The target is a DUF3617 family protein from Sphingomonas, and the sequence used here may be just one domain of it. The site is a face of beta strands with adjoining loops, and the binder is a nanobody.

Target sequence: MTGRVRYAFLGVALTAAAPATLLSQIAPGLWEFSGPRNAPVRRVCLREPEVLARVEHQRRNCTQSIVRNDSITAIVDYTCPGAGFGNSKITMLTPRSMRIETQGISGEAPFAYVVQARRIGPCPAH

Starting nanobody: QVQLVETGGGLVQAGGSLRLSCATSGFDFSETVTGWYRQAPGKERELVASIFSNGKTYYADSVKGRFTISRDNAKNTISLEMNSLKPDDTAVYYCNINPVTDLGEQNWGQGTQVTVSS

This is the structural model for those sequences.
Amino acid sequence: MTGRVRYAFLGVALTAAAPATLLSQIAPGLWEFSGPRNAPVRRVCLREPEVLARVEHQRRNCTQSIVRNDSITAIVDYTCPGAGFGNSKITMLTPRSMRIETQGISGEAPFAYVVQARRIGPCPAH
Amino acid sequence: QVQLVETGGGLVQAGGSLRLSCATSGFDFSETVTGWYRQAPGKERELVASIFSNGKTYYADSVKGRFTISRDNAKNTISLEMNSLKPDDTAVYYCNINPVTDLGEQNWGQGTQVTVSS
């Protein structure tokens, strides 16, 4: 009977996590939108992060295609049947603040502007 | 560095045609919207046509059916084919990718003059 303690060295495989993409870092919550020039500041409860790309068409049924989504830049094309389409370039300034350059067609009129978006807290309770 | 240079303007009789070209560098068409704009003397600059990153196009009502925007990825160019030209099309024509900034300024080149005589 050999009652010896065996030590097994379990190698911990350190897996380098891929850098998180910009769109995956957008947290749900209460977001504040500043701009374009002379527009009042707006607060929107975001439940779905993709709505951030559709600043002009936030309350429409739209489809979107992600053109680019790295850790600091996302570029999104979107189409809203009957309401228009757009292209948005989102730049992450911090995990809670984004600069959004957006242009497209709303109804039959062109739009182009820049907004700043900041997550300011959880969505208000009922 | 983004660069856009307009060429192809000139003098043409009403009903004639011109093809404008915009030489581009420093951006990827698959990520970027490019537009043709024009400004006549005493008027505000207006969007004439756009080509979006997914290839969708937009035309102002005043040019629909007469103008065609296109891009050539191999040549890094955006073109505006202008047919059935009218005196009201007389303007300086510009191409641009960022019509506004958060400072409210746009960086415009010199453009190319189009003059349509009656």
């Amino acid at each position: 009977m050999t009652g010896r303690v065996r030590y097994a060295f379990l190698g911990v495989a350190l897996t380098a996590a891929a850098p998180a993409t910009l769109l995956s870092q957008i947290a749900p919550g209460l977001w504040e939108f500043s701009g374009p020039r002379n527009a009042p500041v707006r607060r929107v409860c975001l439940r779905e992060p993709e709505v951030l790309a559709r600043v002009e068409h936030q309350r429409r049924n739209c489809t979107q295609s992600i053109v680019r989504n790295d850790s600091i830049t996302a570029i999104v094309d979107y189409t809203c049947p009957g309401a228009g389409f757009g292209n948005s370039k989102i730049t992450m300034l911090t995990p809670r603040s984004m600069r959004i350059e957006t242009q497209g067609i709303s109804g039959e009129a062109p739009f182009a502007y820049v907004v700043q978006a900041r997550r300011i807290g959880p969505c208000p309770a009922h | 560095q983004v660069q856009l240079v307009e060429t192809g303007g000139g003098l043409v009789q009403a009903g004639g045609s011109l093809r404008l070209s915009c030489a581009t560098s420093g951006f990827d068409f698959s990520e970027t919207v490019t537009g043709w704009y024009r400004q006549a003397p005493g008027k505000e600059r207006e969007l004439v046509a756009s080509i979006f990153s997914n290839g969708k196009t937009y035309y102002a009502d005043s040019v629909k059916g007469r103008f065609t925007i296109s891009r050539d990825n191999a040549k890094n160019t955006i073109s505006l084919e202008m047919n059935s030209l009218k005196p009201d099309d007389t303007a300086v024509y510009y191409c641009n990718i960022n019509p506004v900034t958060d400072l409210g300024e746009q960086n415009w080149g010199q453009g190319t003059q189009v003059t349509v005589s009656s």

All structures and binding effects described here come from computational prediction, not from experiments. Residues are numbered sequentially along each chain, not by an antibody scheme. Target residues are always labelled as such, and all others belong to the binder.

## Variant 1: positions 98 and 102

The mutations are N to S at position 98 and D to N at position 102, both in CDR3. N98 only grazes target E101, and D102 grazes target V114. Swap in this pair and the binder is predicted to end up far weaker than the starting design, which remains the running best.

S98 hydrogen bonds to target Q103, and N102 brushes target R99. Removing a negative charge near that arginine may outweigh the new bond, though the two mutations cannot be separated.

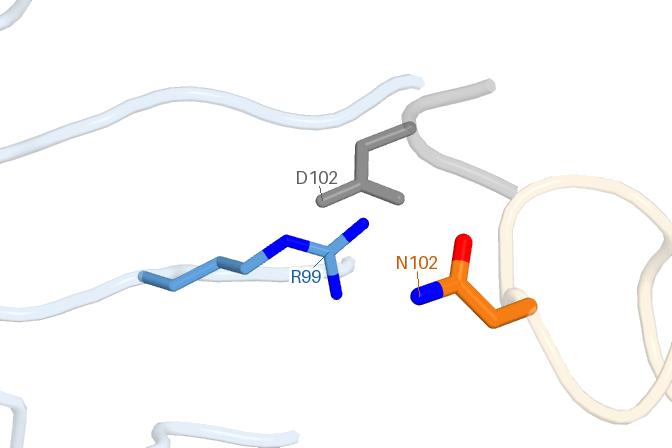
D to N at position 102 near target R99, with the old binder laid onto the new pose, the old side chain gray, the new one orange and the target blue. Dashes in these pictures mark polar contacts in a single prediction; some don't hold up in repeat predictions, and the text doesn't count them.

## Variant 2: positions 98 and 102

The same lightly engaged residues change by N to H at position 98 and D to R at position 102. With both present, the modelled hold on the target loosens greatly, so neither is kept.

H98 just reaches target A112, R102 finds no stable partner, and K56 loses its packing against target F85. A positive charge near target R99 is a plausible liability.

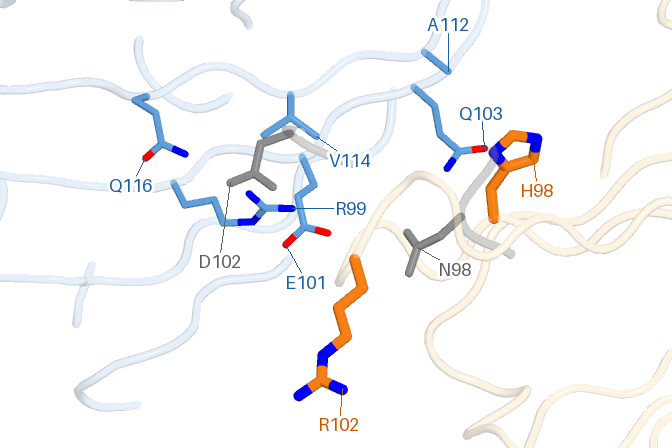
N to H at position 98 and D to R at position 102, with target R99, E101, A112 and V114.

## Variant 3: position 56

In CDR2, K to R at position 56 replaces a lysine that hydrogen bonds to target T79 and rests on target F85. Adding this mutation should make binding tighter, and it joins the running best.

R56 keeps the contact with target F85 but lacks the hydrogen bond. Its flat guanidinium group may suit the aromatic ring better, although the contacts alone do not explain the gain.

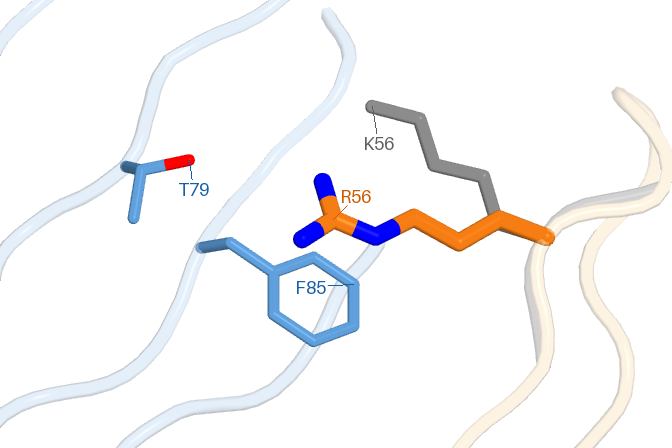
K to R at position 56 beside target T79 and F85, with the old binder laid onto the new pose.

## Variant 4: positions 33 and 52

V to T at position 33, in CDR1, comes with F to D at position 52, in CDR2. V33 touches target Q103 and A112, while F52 covers target F85, Q103, G104 and I105. Against the running best, the pair is predicted to leave a far poorer binder and is dropped.

No reliable bound arrangement emerges. Putting a carboxylate on a largely nonpolar patch is the likelier cause, but the more polar T33 may contribute.

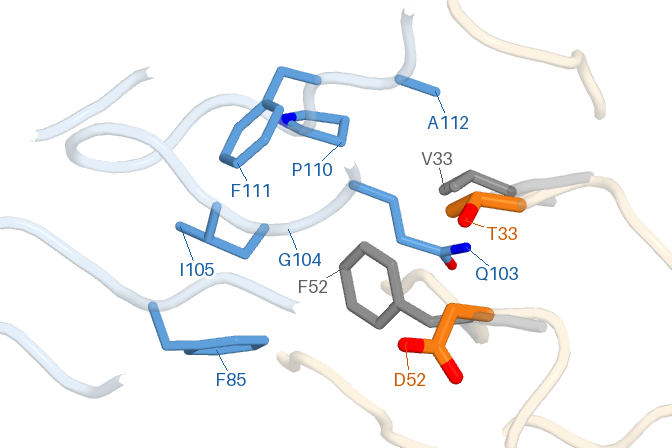
F to D at position 52 and V to T at position 33, laid onto the earlier pose by target F85, Q103, I105 and A112.

## Variant 5: position 101

T to V at position 101 alters a CDR3 residue whose backbone hydrogen bonds to the backbone of target V114. With this mutation, predicted binding weakens sharply, so T101 stays.

V101 packs against target V114 without that bond, and the pose shifts. E31 moves from target E101 to a salt bridge with target R68, while V33 leaves target A112 and F52 leaves target I105. Valine is about the size of threonine, so the missing hydroxyl may be what helps position the loop.

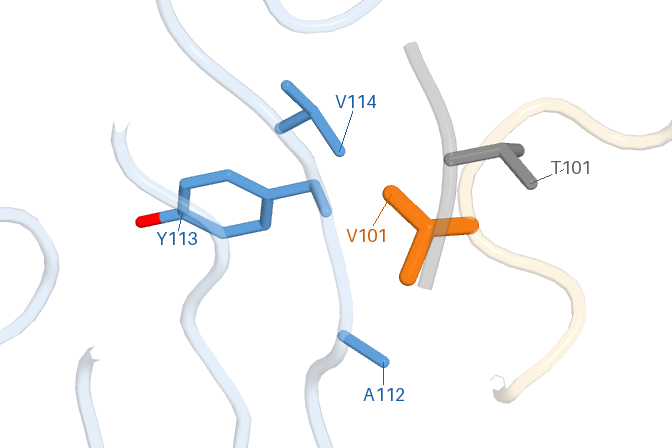
T to V at position 101, with target A112, Y113 and V114.

## Variant 6: position 58

Y to R at position 58 removes a CDR2 ring lying against target F85 and I105. Swap in the arginine and the expected result is a much weaker binder, so Y58 stays.

R58 reaches only target I105. F52 also loses target I105, and N98 loses target A112. The ring probably supports a hydrophobic cluster that a flexible, charged side chain cannot maintain.

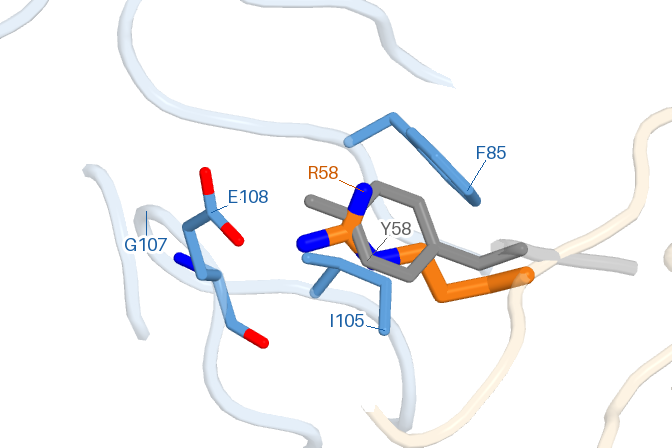
Y to R at position 58, with target F85, I105, G107 and E108.

## Variant 7: positions 56 and 100

R to K at position 56 is paired with V to I at position 100, in CDR3. R56 sits on target F85, and V100 on target E101, Q103 and Y113. With both present, the predicted grip stays about the same, and the running best is unchanged.

Both new residues keep those partners, and L103 picks up target R37. Since arginine beat lysine on its own, isoleucine may be offsetting a loss at position 56.

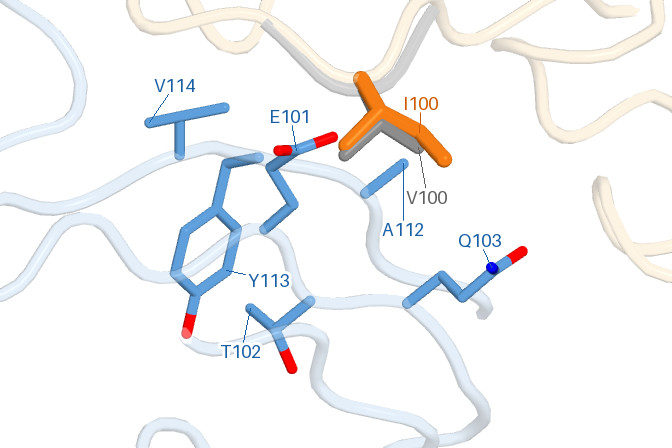
V to I at position 100, with target E101, Q103 and Y113.

## Variant 8: positions 98 and 102

Here the mutations are N to Y at position 98 and D to E at position 102. In the running best, N98 touches target A112 and D102 makes a backbone-to-backbone hydrogen bond with target R37. Adding the pair should tighten binding, and both are carried forward.

Y98 spreads over target P110, F111 and A112. E102 keeps the backbone bond, forms a salt bridge with target R99 and packs against target V114, while L103 meets target R37. Broader nonpolar coverage and the longer reach of glutamate could both help.

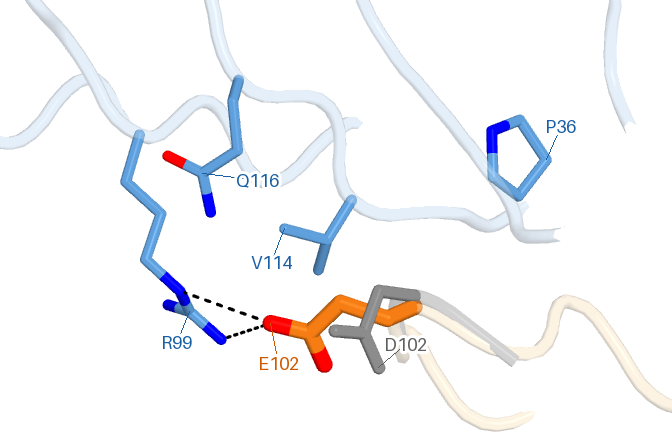
D to E at position 102, with target P36, R99, V114 and Q116.

## Variant 9: positions 31 and 100

E to K at position 31, in CDR1, accompanies V to I at position 100. E31 lies near the similarly charged target E101, and V100 touches target E101, Q103, A112 and Y113. Against the running best, this is predicted to give a better binder, and both mutations are kept.

K31 has no lasting target contact, and I100 retains target E101, Q103 and Y113. Relief of charge repulsion is a reasonable explanation, though the larger isoleucine may share the credit.

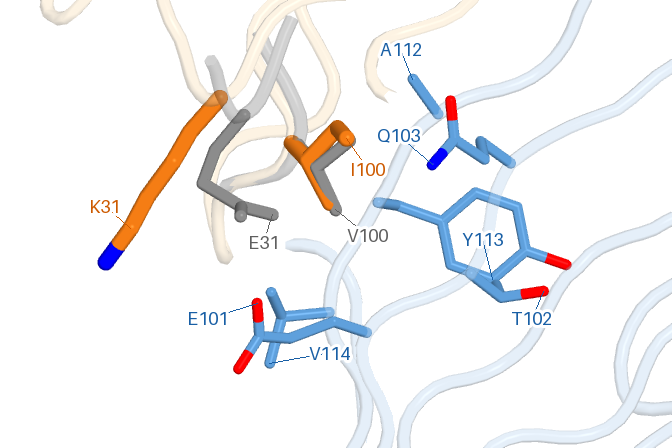
V to I at position 100 and E to K at position 31, with target E101, Q103 and Y113.

## Variant 10: positions 52 and 103

F to K at position 52 comes with L to M at position 103, in CDR3. F52 lies across target F85, Q103, G104 and I105, and L103 leans on target R37. With these mutations, computed binding falls steeply, and they are discarded.

The binder cannot be placed with confidence. Both charged replacements of F52 give this result, suggesting that the patch needs a hydrophobic residue, although neither is tested alone.

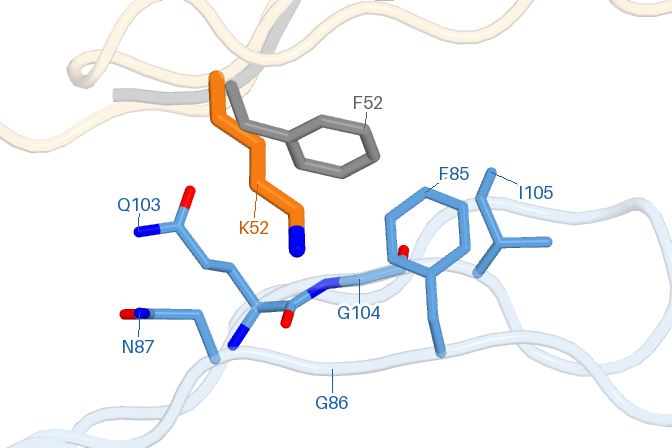
F to K at position 52, laid onto the earlier pose by target F85, Q103, G104 and I105.

## Variant 11: position 58

Y to F at position 58 takes the hydroxyl off the ring that contacts target F85 and I105. Swap it in and the binder is predicted to bind much like the running best, which keeps Y58.

F58 touches the same residues. Taken with the arginine result, this points to the ring as the useful part.

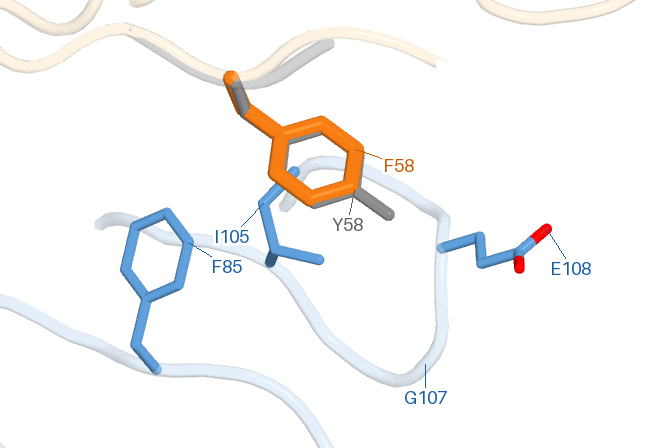
Y to F at position 58, with target F85 and I105.

## Variant 12: positions 56 and 98

R to K at position 56 returns, now with Y to D at position 98. R56 contacts target F85, and Y98 covers target P110, F111 and A112. When both mutations are present, the modelled hold loosens, so neither is retained.

K56 still meets target F85, but D98 reaches only target A112. Lost nonpolar coverage probably hurts, and the lysine may add to the cost.

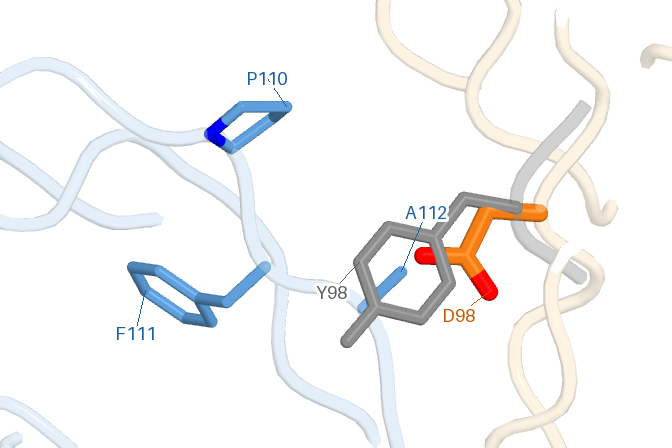
Y to D at position 98, with target P110, F111 and A112.

## Variant 13: positions 98 and 101

Y to L at position 98 is combined with T to S at position 101. Y98 rests on target P110, F111 and A112, and T101 pairs with the backbone of target V114. Adding these should make little difference to binding, and the running best stands.

L98 keeps target F111 and A112, and S101 keeps the backbone bond, though I100 loses target Y113. Leucine seems to supply enough nonpolar surface, and serine has the hydroxyl that valine lacked.

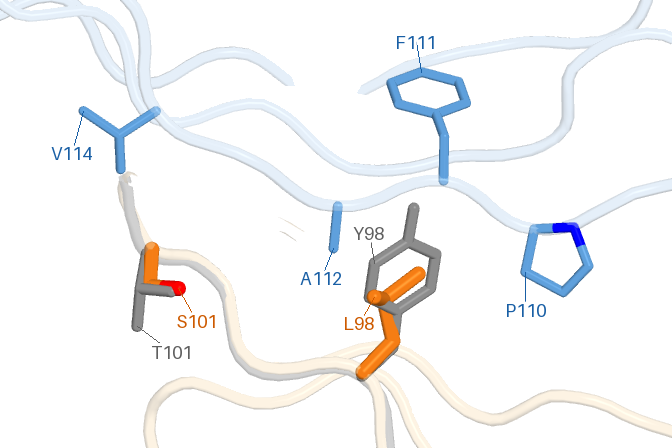
Y to L at position 98 and T to S at position 101, with target P110, F111, A112 and V114.

## Variant 14: position 53

S to Q at position 53 lengthens a CDR2 residue that hydrogen bonds to target Q103 through both backbone and side chain. Against the running best, predicted binding is essentially unchanged, and S53 stays.

Q53 makes the same kinds of bonds, so the position appears to accept polar side chains of different lengths.

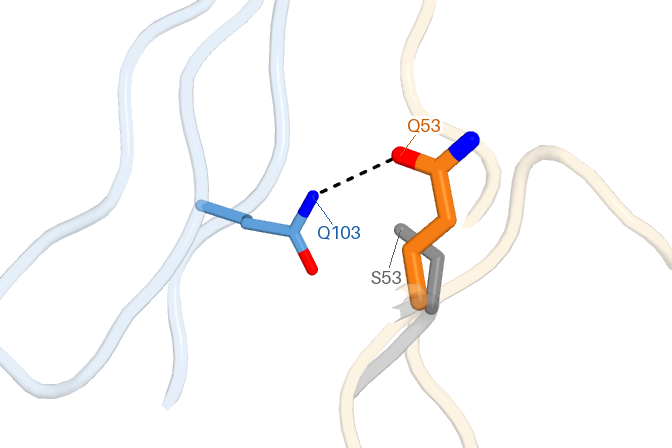
S to Q at position 53, with target Q103.

## Variant 15: positions 100 and 104

I to T at position 100 and G to S at position 104 both fall in CDR3. I100 packs against target E101, Q103 and Y113, while G104 skims target P36, A112 and Y113. With this pair, predicted binding weakens greatly, and it is rejected.

T100 only grazes target A112, and S104 has no consistent partner. The backbone bonds from T101 to target V114 and from E102 to target R37 disappear, as does the L103 contact, and framework D61 comes near the like charge of target E108. Losing either a hydrophobic anchor or glycine's flexibility could unseat the loop.

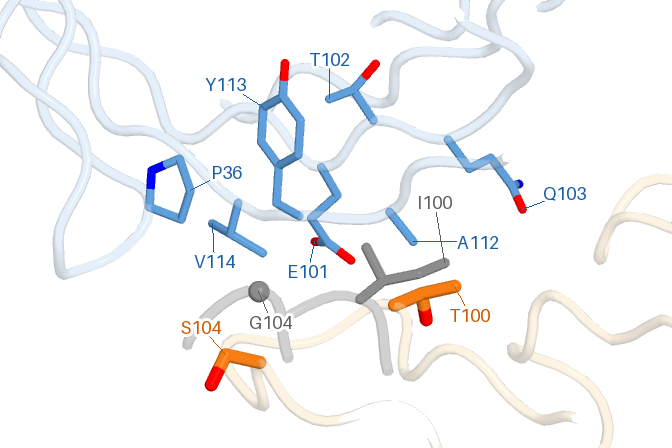
I to T at position 100 and G to S at position 104, with target P36, E101, Q103, A112 and Y113.

## Variant 16: positions 99 and 103

In CDR3, P to L at position 99 joins L to R at position 103. P99 brushes target A112, and L103 rests on target R37. Swap these in and the binder is expected to end up weaker, so both are left out.

The new residues keep those contacts. Y98 gains a hydrogen bond to the backbone of target P110, but I100 loses target Y113. The cost may come from giving up proline's rigidity or from placing two arginines together.

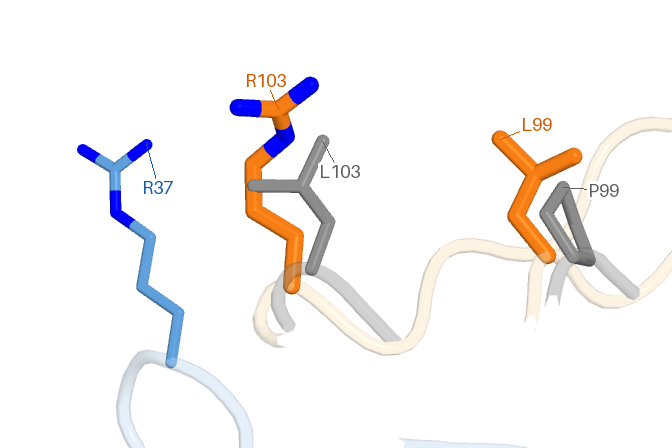
L to R at position 103 and P to L at position 99, with target R37.

## The resulting design

The overall best is variant 9. It carries E to K at position 31, K to R at position 56, N to Y at position 98, V to I at position 100 and D to E at position 102. It is predicted to bind far better than the start, with a confidently modelled interface.

Final nanobody: QVQLVETGGGLVQAGGSLRLSCATSGFDFSKTVTGWYRQAPGKERELVASIFSNGRTYYADSVKGRFTISRDNAKNTISLEMNSLKPDDTAVYYCNIYPITELGEQNWGQGTQVTVSS

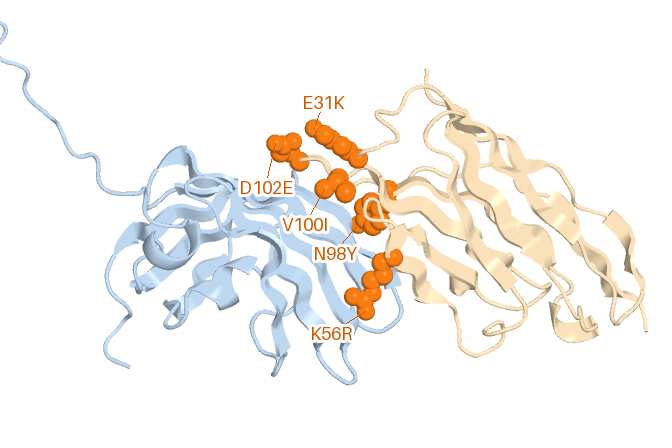
The whole final complex, with the target pale blue, the binder pale orange and the side chains that differ from the start as orange spheres.

## What this target wants

In CDR2, the predictions favor aromatic rings at positions 52 and 58 against target F85 and I105, arginine over lysine at 56, and a polar residue at 53 that can hydrogen bond to target Q103. Nearby, V33 contacts target Q103 and A112, and framework Y37 and L47 rest on target P110.

In CDR3, they favor a sizeable hydrophobic side chain at 98, a branched nonpolar one at 100, a small hydroxyl-bearing one at 101, and glutamate at 102 within reach of target R99. The backbone bonds to target V114 and R37 look worth preserving, as do P99, L103 and G104, though most of the CDR3 evidence comes from paired mutations.

The predictions argue against charged residues at 52, 58 or 98, valine at 101, and like charges facing each other, whether an acid at 31 near target E101 or an arginine at 102 or 103 near target R99 or R37.